Side chains at the interface of a minibinder and an archaeal HEPN domain

The target is a HEPN domain-containing protein from Archaea, possibly a single domain of it, and the binder is a helical miniprotein of 63 residues.

Target sequence: MIDIMDWSECEIKFIKRVEIDPSRIQFLVRASELRIKNLAEKKTTKENVSFVIEGFYEAIKELLSALLLKNGLRSKNHQCLISFFYKTYPKYEKEAYLIGRMSYLRNRLNYYGDLIEFEFYEKNKEEFNNIINLLKKLISN

Starting design: NYFFFLFFGDDNDDFQDKFFDAARNGDLEALLKLLEDYDEGFVKFAISMFYMYQSLRRYYRSQ

Structure prediction before any mutation:
């Protein structure tokens, strides 16, 4: 099971308070949308699935950064982006753990083999899109 | 994959901060100095993202 980093450690070690920059928030949202559009241009295969999973994770990381920035925060550590989401939105616990698993796979690129990564993608691809839409909604509130 | 490196290349916070500082100030010279060791394709991409940020900044300042 993927452990989500403790928020108190994140807050002490990795979190900075910053002025809210609405332009940067929307820049990050549009950046994530461009990534997803580019990923959709090619069919996902066993040969490219690692790249596709990484692309979804990077889009999610951009949206999590925007969500933190909306709250006046930036993080030096991407695990703290996940920690913030987990702490702030406990009802989306399943989504937080899936993001954590994507982060774990991204850090272990090609360790699991093409078949295992393709299975993970096929199982979760709808949820990747659900998470992206959820994060965009939370940012716009 | 220029988009990947520009925003969240791991441990590239210093690059991002310099990029957004240049874009916030409209300082193309600072941006080009930041990019001097990158290939032409990446430089073109980064410049387009620089102007996208400025466009968003004009919009939000008018609100």
């Amino acid at each position: 099971m993927i452990d989500i980093m403790d928020w108190s450690e994140c807050e002490i070690k990795f979190i900075k308070r910053v002025e809210i920059d609405p332009s940067r928030i929307q820049f990050l949202v549009r950046a994530s949308e461009l990534r997803i559009k580019n990923l959709a241009e090619k069919k996902t295969t066993k040969e490219n699935v690692s790249f596709v999973i990484e692309g979804f994770y990077e889009a999610i990381k951009e949206l999590l950064s925007a969500l933190l920035l909306k709250n006046g925060l930036r993080s030096k550590n991407h695990q703290c982006l996940i920690s913030f989401f987990y702490k702030t939105y406990p009802k989306y616990e399943k989504e937080a753990y899936l993001i954590g698993r994507m982060s774990y796979l991204r850090n272990r690129l090609n360790y699991y083999g093409d078949l295992i990564e393709f299975e993970f993608y096929e199982k979760n691809k709808e949820e990747f899109n659900n998470i992206i839409n959820l994060l965009k909604k939370l940012i716009s509130n | 994959n220029y988009f990947f490196f520009l925003f969240f290349g791991d441990d590239n916070d210093d690059f991002q901060d310099k990029f957004f500082d240049a874009a916030r100030n409209g300082d193309l010279e600072a941006l080009l100095k930041l990019l001097e060791d990158y290939d032409e394709g990446f430089v073109k991409f980064a410049i387009s993202m620089f102007y996208m940020y400025q466009s968003l900044r004009r919009y939000y300042r008018s609100q």

The structures and binding changes described here are computational predictions, not observations.

In the starting design, binder helices 1, 2 and 4 gather around the target's Phe27. Helix 4 also lies against target Pro22, Ser23, Arg24 and Gln26, while binder Asp10, Asp17 and Arg24 form salt bridges. Each trial makes replacements in the best design so far, called the parent sequence, and only an improved variant becomes the next parent.

1. N1D/F8H/F19P. Binder Asn1 has no real target contact, Phe8 packs on target Glu62, and Phe19 on target Phe27. The prediction is a large regression from the parent sequence. No reliable pose emerges. Proline may disrupt helix 2, and histidine is more polar than phenylalanine, but their effects cannot be separated.

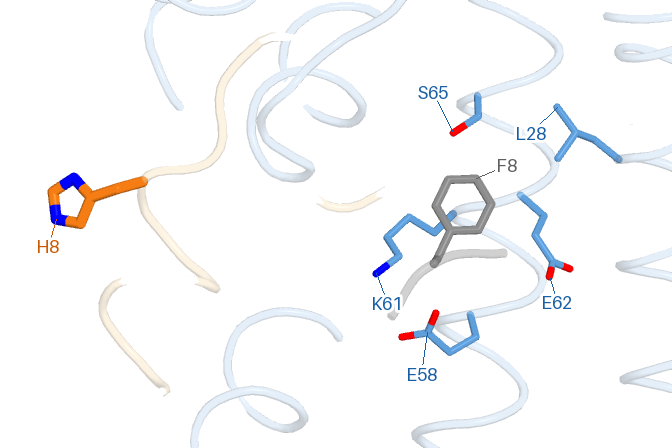
F8H overlaid on the parent's pose near target Leu28, Lys61 and Glu62, with the old side chain gray, the new one orange and target residues blue. These views use one predicted model apiece and draw its polar contacts as dashes; a bond that most other predictions lack is treated as absent in the text.

2. F3L/L56M. Binder Phe3 makes no lasting contact, while Leu56 rests on target Ser23, Gln26 and Phe27. The pair seems to hurt predicted binding. The variant cannot be placed with confidence. Flexible methionine may fill this site less snugly, though the loss of Phe3 could also matter.

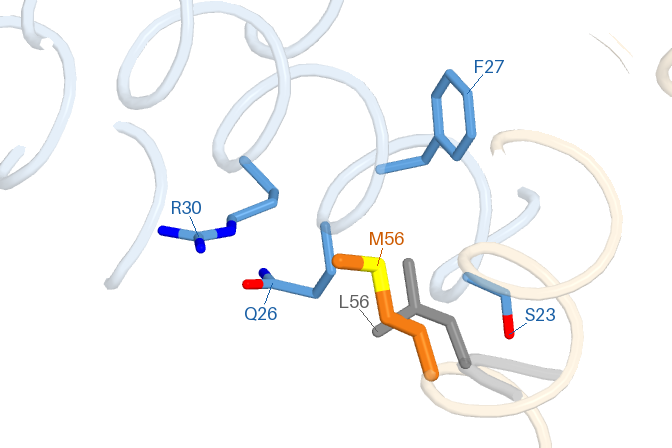
L56M beside target Ser23, Gln26, Phe27 and Arg30.

3. F20M/Y60R. Binder Phe20 packs on target Arg24 and Phe27, and Tyr60 on target Pro22, Ser23 and Gln26. For predicted binding, these replacements are very harmful. The pose becomes uncertain. Two packing rings disappear together, and one gives way to a charge that probably suits its uncharged patch poorly.

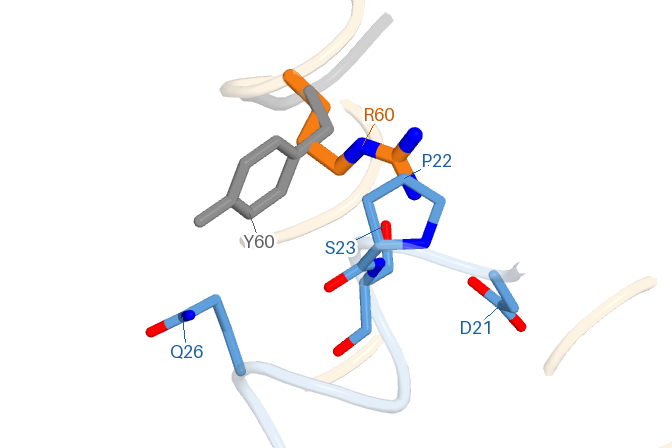
Y60R overlaid on the parent's pose near target Pro22, Ser23 and Gln26.

4. F5T/R24K. Binder Phe5 has no steady contact. Binder Arg24 pairs with target Asp21 but lies close to the target's own Arg24. Set against the parent sequence, the variant has superior predicted binding and is carried forward. Binder Lys24 pairs with target Glu19, and Thr5 grazes target Arg35. Relief of repulsion between the arginines is a plausible reason, though neither replacement is tested alone.

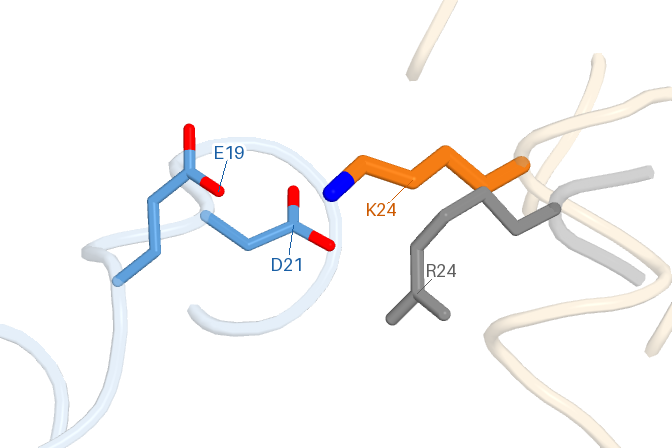
R24K with target Glu19 and Asp21.

5. F8Y/F20V. In the new parent, binder Phe8 touches target Phe27, Leu28, Ala31 and Glu62, and Phe20 still covers target Arg24 and Phe27. Introduce both and predicted binding declines steeply. No dependable pose remains. Valine may be too short to stand in for the ring, and tyrosine brings a hydroxyl into largely nonpolar surroundings.

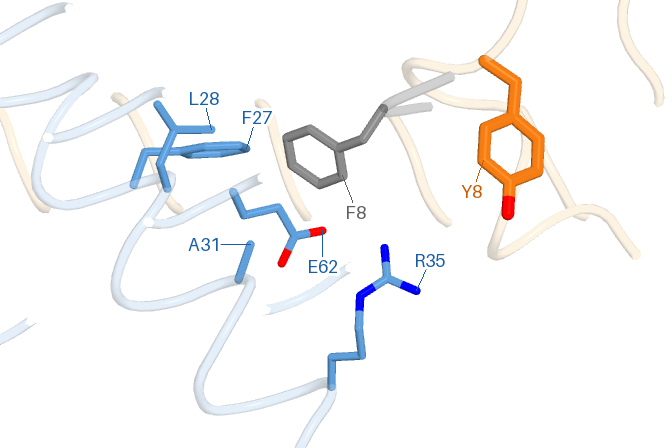
F8Y overlaid on the parent's pose near target Phe27, Leu28, Ala31 and Glu62.

6. D13E/F50Y/L56I. Binder Asp13 forms a salt bridge with target Arg74, Phe50 has no regular partner, and Leu56 lies on target Ser23, Gln26 and Phe27. The complex is predicted to form more readily, so all three are kept. Glu13 now rests against target Lys76, Tyr50 stays off the target, and Ile56 retains leucine's partners. Longer reach at 13 or a better fit at 56 might help, but the contacts do not settle it.

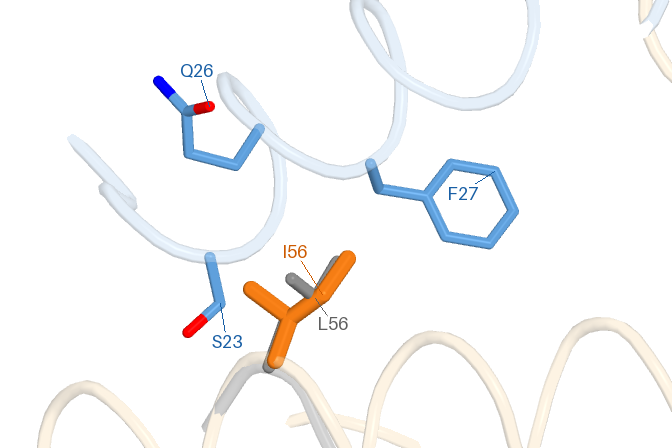
L56I against target Ser23, Gln26 and Phe27.

7. T5S/F7H/F19M. In this parent, binder Thr5 hydrogen-bonds to target Arg35, Phe7 brushes target Phe27, and Phe19 has no steady contact. The computed result is a large step back. The binder has no well-defined placement. Such light contacts hardly explain this, and the replaced side chains may also support the binder's own fold.

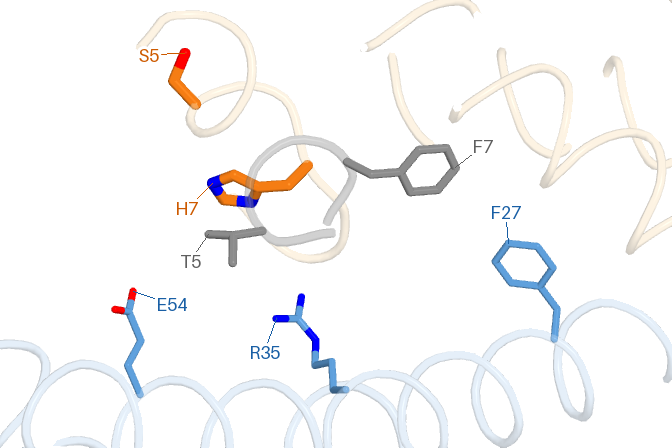
F7H and T5S overlaid on the parent's pose near target Phe27, Arg35 and Glu54.

8. Y53L. Binder Tyr53 hydrogen-bonds to target Asp21 and packs on it and on target Ser23, Arg24 and Phe27. This replacement seems to hurt predicted binding badly. Leu53 reaches only Phe27. Farther away, binder Phe4 and Thr5 lose their hydrogen bonds to target Arg35, and Glu13 leaves target Lys76. Tyrosine's ring and hydroxyl apparently help seat the whole binder.

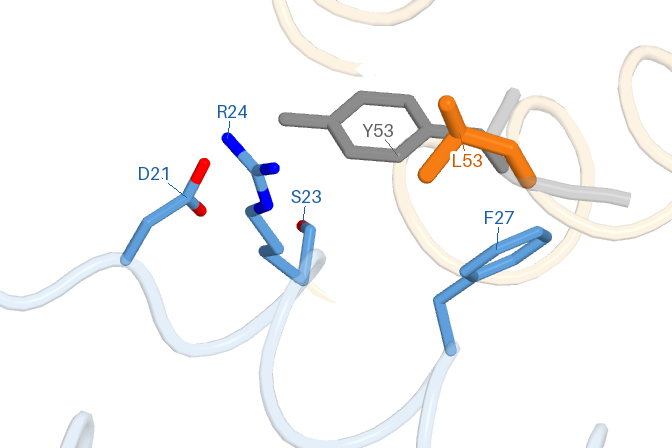
Y53L with target Asp21, Ser23, Arg24 and Phe27.

9. E13R/F20Y. Binder Glu13 lies against target Lys76, and Phe20 against target Arg24 and Phe27. In the prediction, the pair is very harmful to binding. No convincing pose is found. Arginine would face a positively charged patch, so repulsion is likely, but the added hydroxyl at 20 may be costly too.

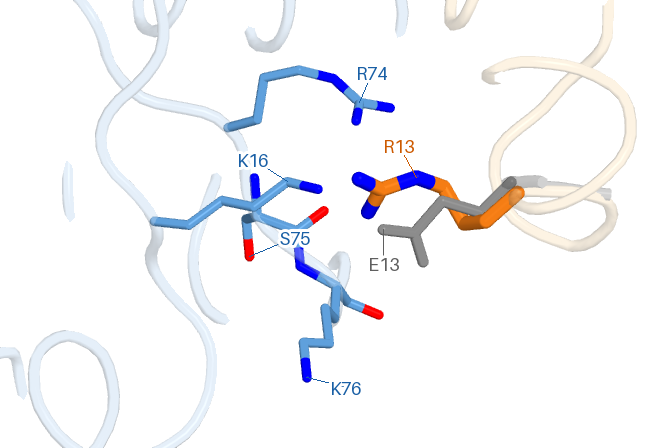
E13R overlaid on the parent's pose near target Lys16, Arg74 and Lys76.

10. M52L/Y60L. Binder Met52 packs on target Phe27 and Arg30, and Tyr60 on target Ser23 and Gln26. Predicted binding is about indistinguishable from that of the parent sequence, which stays. Leu52 keeps both partners, and Leu60 touches target Pro22 and Gln26. Both replacements may be neutral, or their effects may cancel.

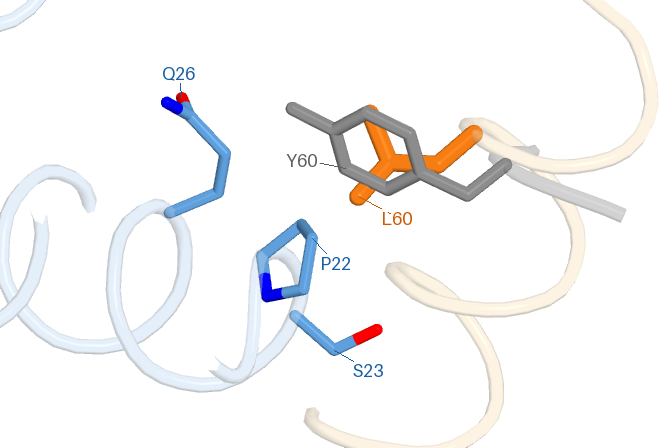
Y60L beside target Pro22, Ser23 and Gln26.

11. F4L/F8L. Binder Phe4 packs on target Ala31, Leu34 and Arg35, with a backbone hydrogen bond to the last. Phe8 touches target Phe27, Leu28, Ala31 and Glu62. Together the replacements improve predicted binding and enter the parent sequence. Leu4 retains packing on Ala31 and Arg35, and Leu8 on Leu28 and Glu62. Binder Glu13 gains a salt bridge to target Lys16, while Asp10 loses one to target Arg106. Smaller side chains may let the binder settle better despite touching less.

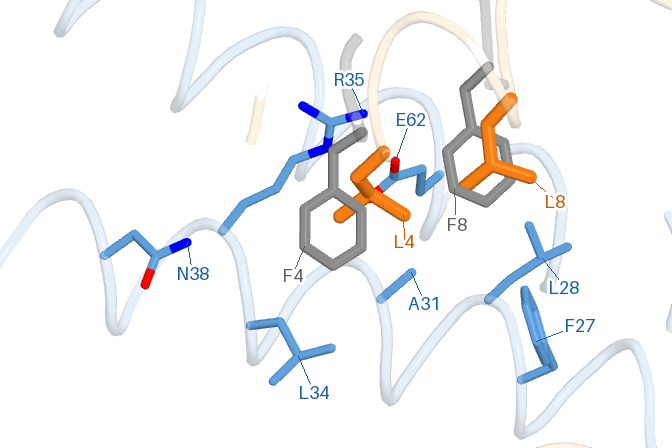
F8L and F4L along target Leu28, Ala31, Arg35 and Glu62.

12. L32K. Binder Leu32, in helix 3, has no persistent contact with the target. The complex is predicted to form about as readily, and the parent sequence stands. Lys32 also stays clear of the target, which probably explains why the added charge matters so little.

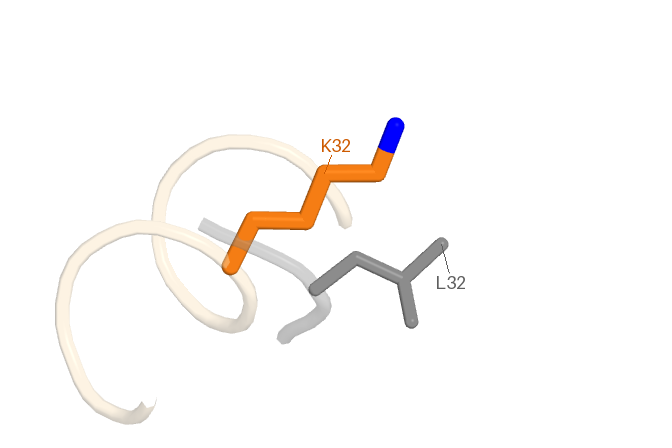
L32K, with no target residue close enough to be drawn.

13. L8W/F20Y. Binder Leu8 touches target Leu28 and Glu62, and Phe20 target Arg24 and Phe27. The prediction falls far below the parent sequence. Trp8 adds target Phe27 and Ala31 to its partners, but Tyr20 loses Phe27, although binder Phe19 now reaches it. Binder Leu4 loses target Ala31, and Tyr53 no longer packs on target Asp21. Bulky tryptophan may displace its neighbors, though F20Y, shared with trial 9, is also suspect.

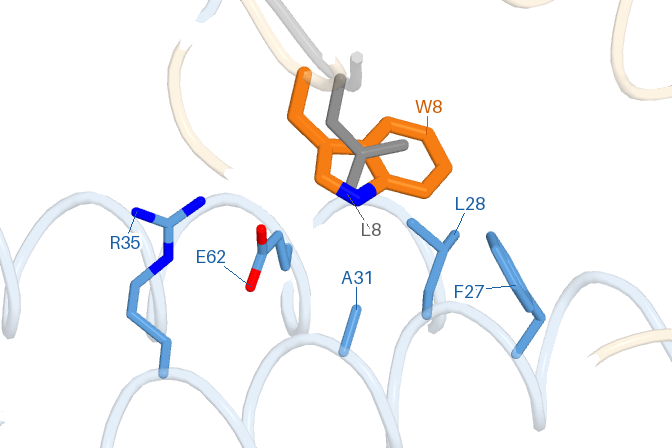
L8W among target Phe27, Leu28, Ala31 and Glu62.

14. M52I. Binder Met52 spans target Phe27 and Arg30. The replacement seems to weaken predicted binding. Ile52 keeps only Phe27, and binder Tyr53 loses its contact with that ring. Since leucine reaches both partners in trial 10, isoleucine's branching next to the backbone is the likely difficulty.

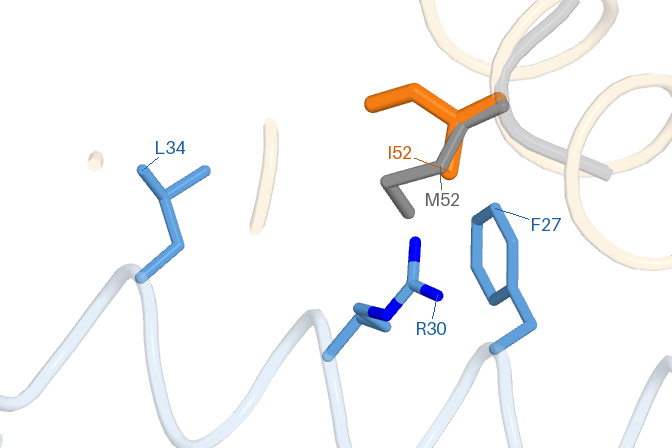
M52I near target Phe27, Arg30 and Leu34.

15. Q16Y. Binder Gln16 only skims target Arg24. For predicted binding, the replacement is very harmful. Tyr16 makes no firmer contact, and binder Phe19 moves onto target Phe27. Binder Leu8 loses target Leu28, and the salt bridges from binder Glu13 and Lys24 to target Lys16 and Glu19 break. The larger ring may shift helix 2 out of position.

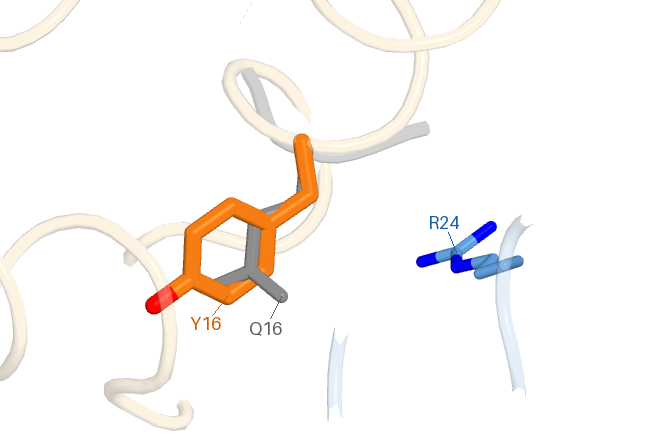
Q16Y next to target Arg24.

16. M52W. Binder Met52 again starts on target Phe27 and Arg30. The variant's predicted binding is far inferior to the parent's. Trp52 keeps both and adds target Gln26, but binder Leu8 loses target Leu28, and Tyr53 stops packing on target Asp21. The rigid double ring probably wedges the surfaces apart elsewhere.

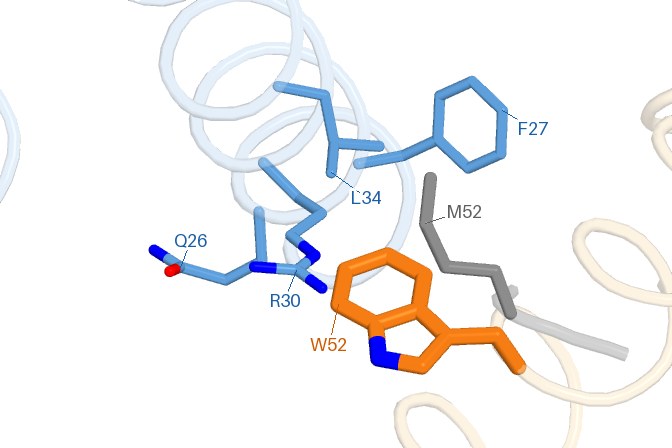
M52W against target Gln26, Phe27 and Arg30.

17. Y60L. Binder Tyr60 lies on target Pro22, Ser23 and Gln26. Introduced alone, this replacement improves predicted binding and is kept. Leu60 has the same three partners, so any advantage presumably lies in fit. M52L may have masked the gain in trial 10, but the parent sequence has also changed since then.

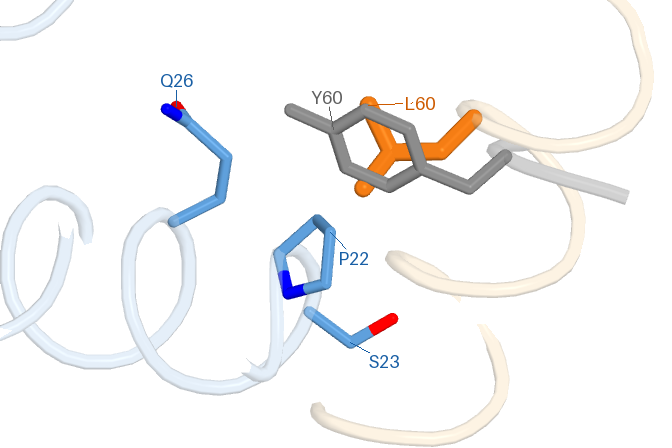
Y60L against target Pro22, Ser23 and Gln26.

The variant from trial 17 is the best overall, carrying F4L/F5T/F8L/D13E/R24K/F50Y/L56I/Y60L. Its interface is modelled with confidence, and its predicted binding is far better than that of the starting design.

Final design: NYFLTLFLGDDNEDFQDKFFDAAKNGDLEALLKLLEDYDEGFVKFAISMYYMYQSIRRYLRSQ

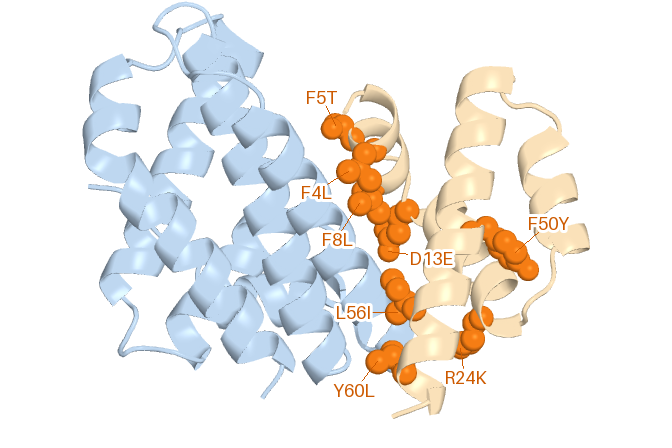
The whole final complex, with the target pale blue, the binder pale orange and side chains that differ from the start as orange spheres.

The predictions favor a binder that encloses target Phe27 with nonpolar side chains, here Phe7, Phe20, Met49, Met52, Tyr53 and Ile56. Tyrosine at 53 has the clearest support, combining broad packing with a hydrogen bond to target Asp21. Position 52 suits methionine, or perhaps leucine, reaching to target Arg30. Phenylalanine is the safest choice at 20, although it is only ever replaced alongside other residues. Leucine is favored at 60, over target Pro22, Ser23 and Gln26, and jointly at 4 and 8, along target Leu28, Ala31 and Arg35.

Around this core, the predictions favor complementary polar groups. Binder Asp10 meets target Lys61, Glu13 and Asp17 face target Lys16 and Arg74, Lys24 meets target Glu19, and Thr5 hydrogen-bonds to target Arg35. They argue against leucine at 53, isoleucine or tryptophan at 52 and tyrosine at 16. Less certainly, they also disfavor tryptophan at 8, a positive charge at 13 and proline within helix 2.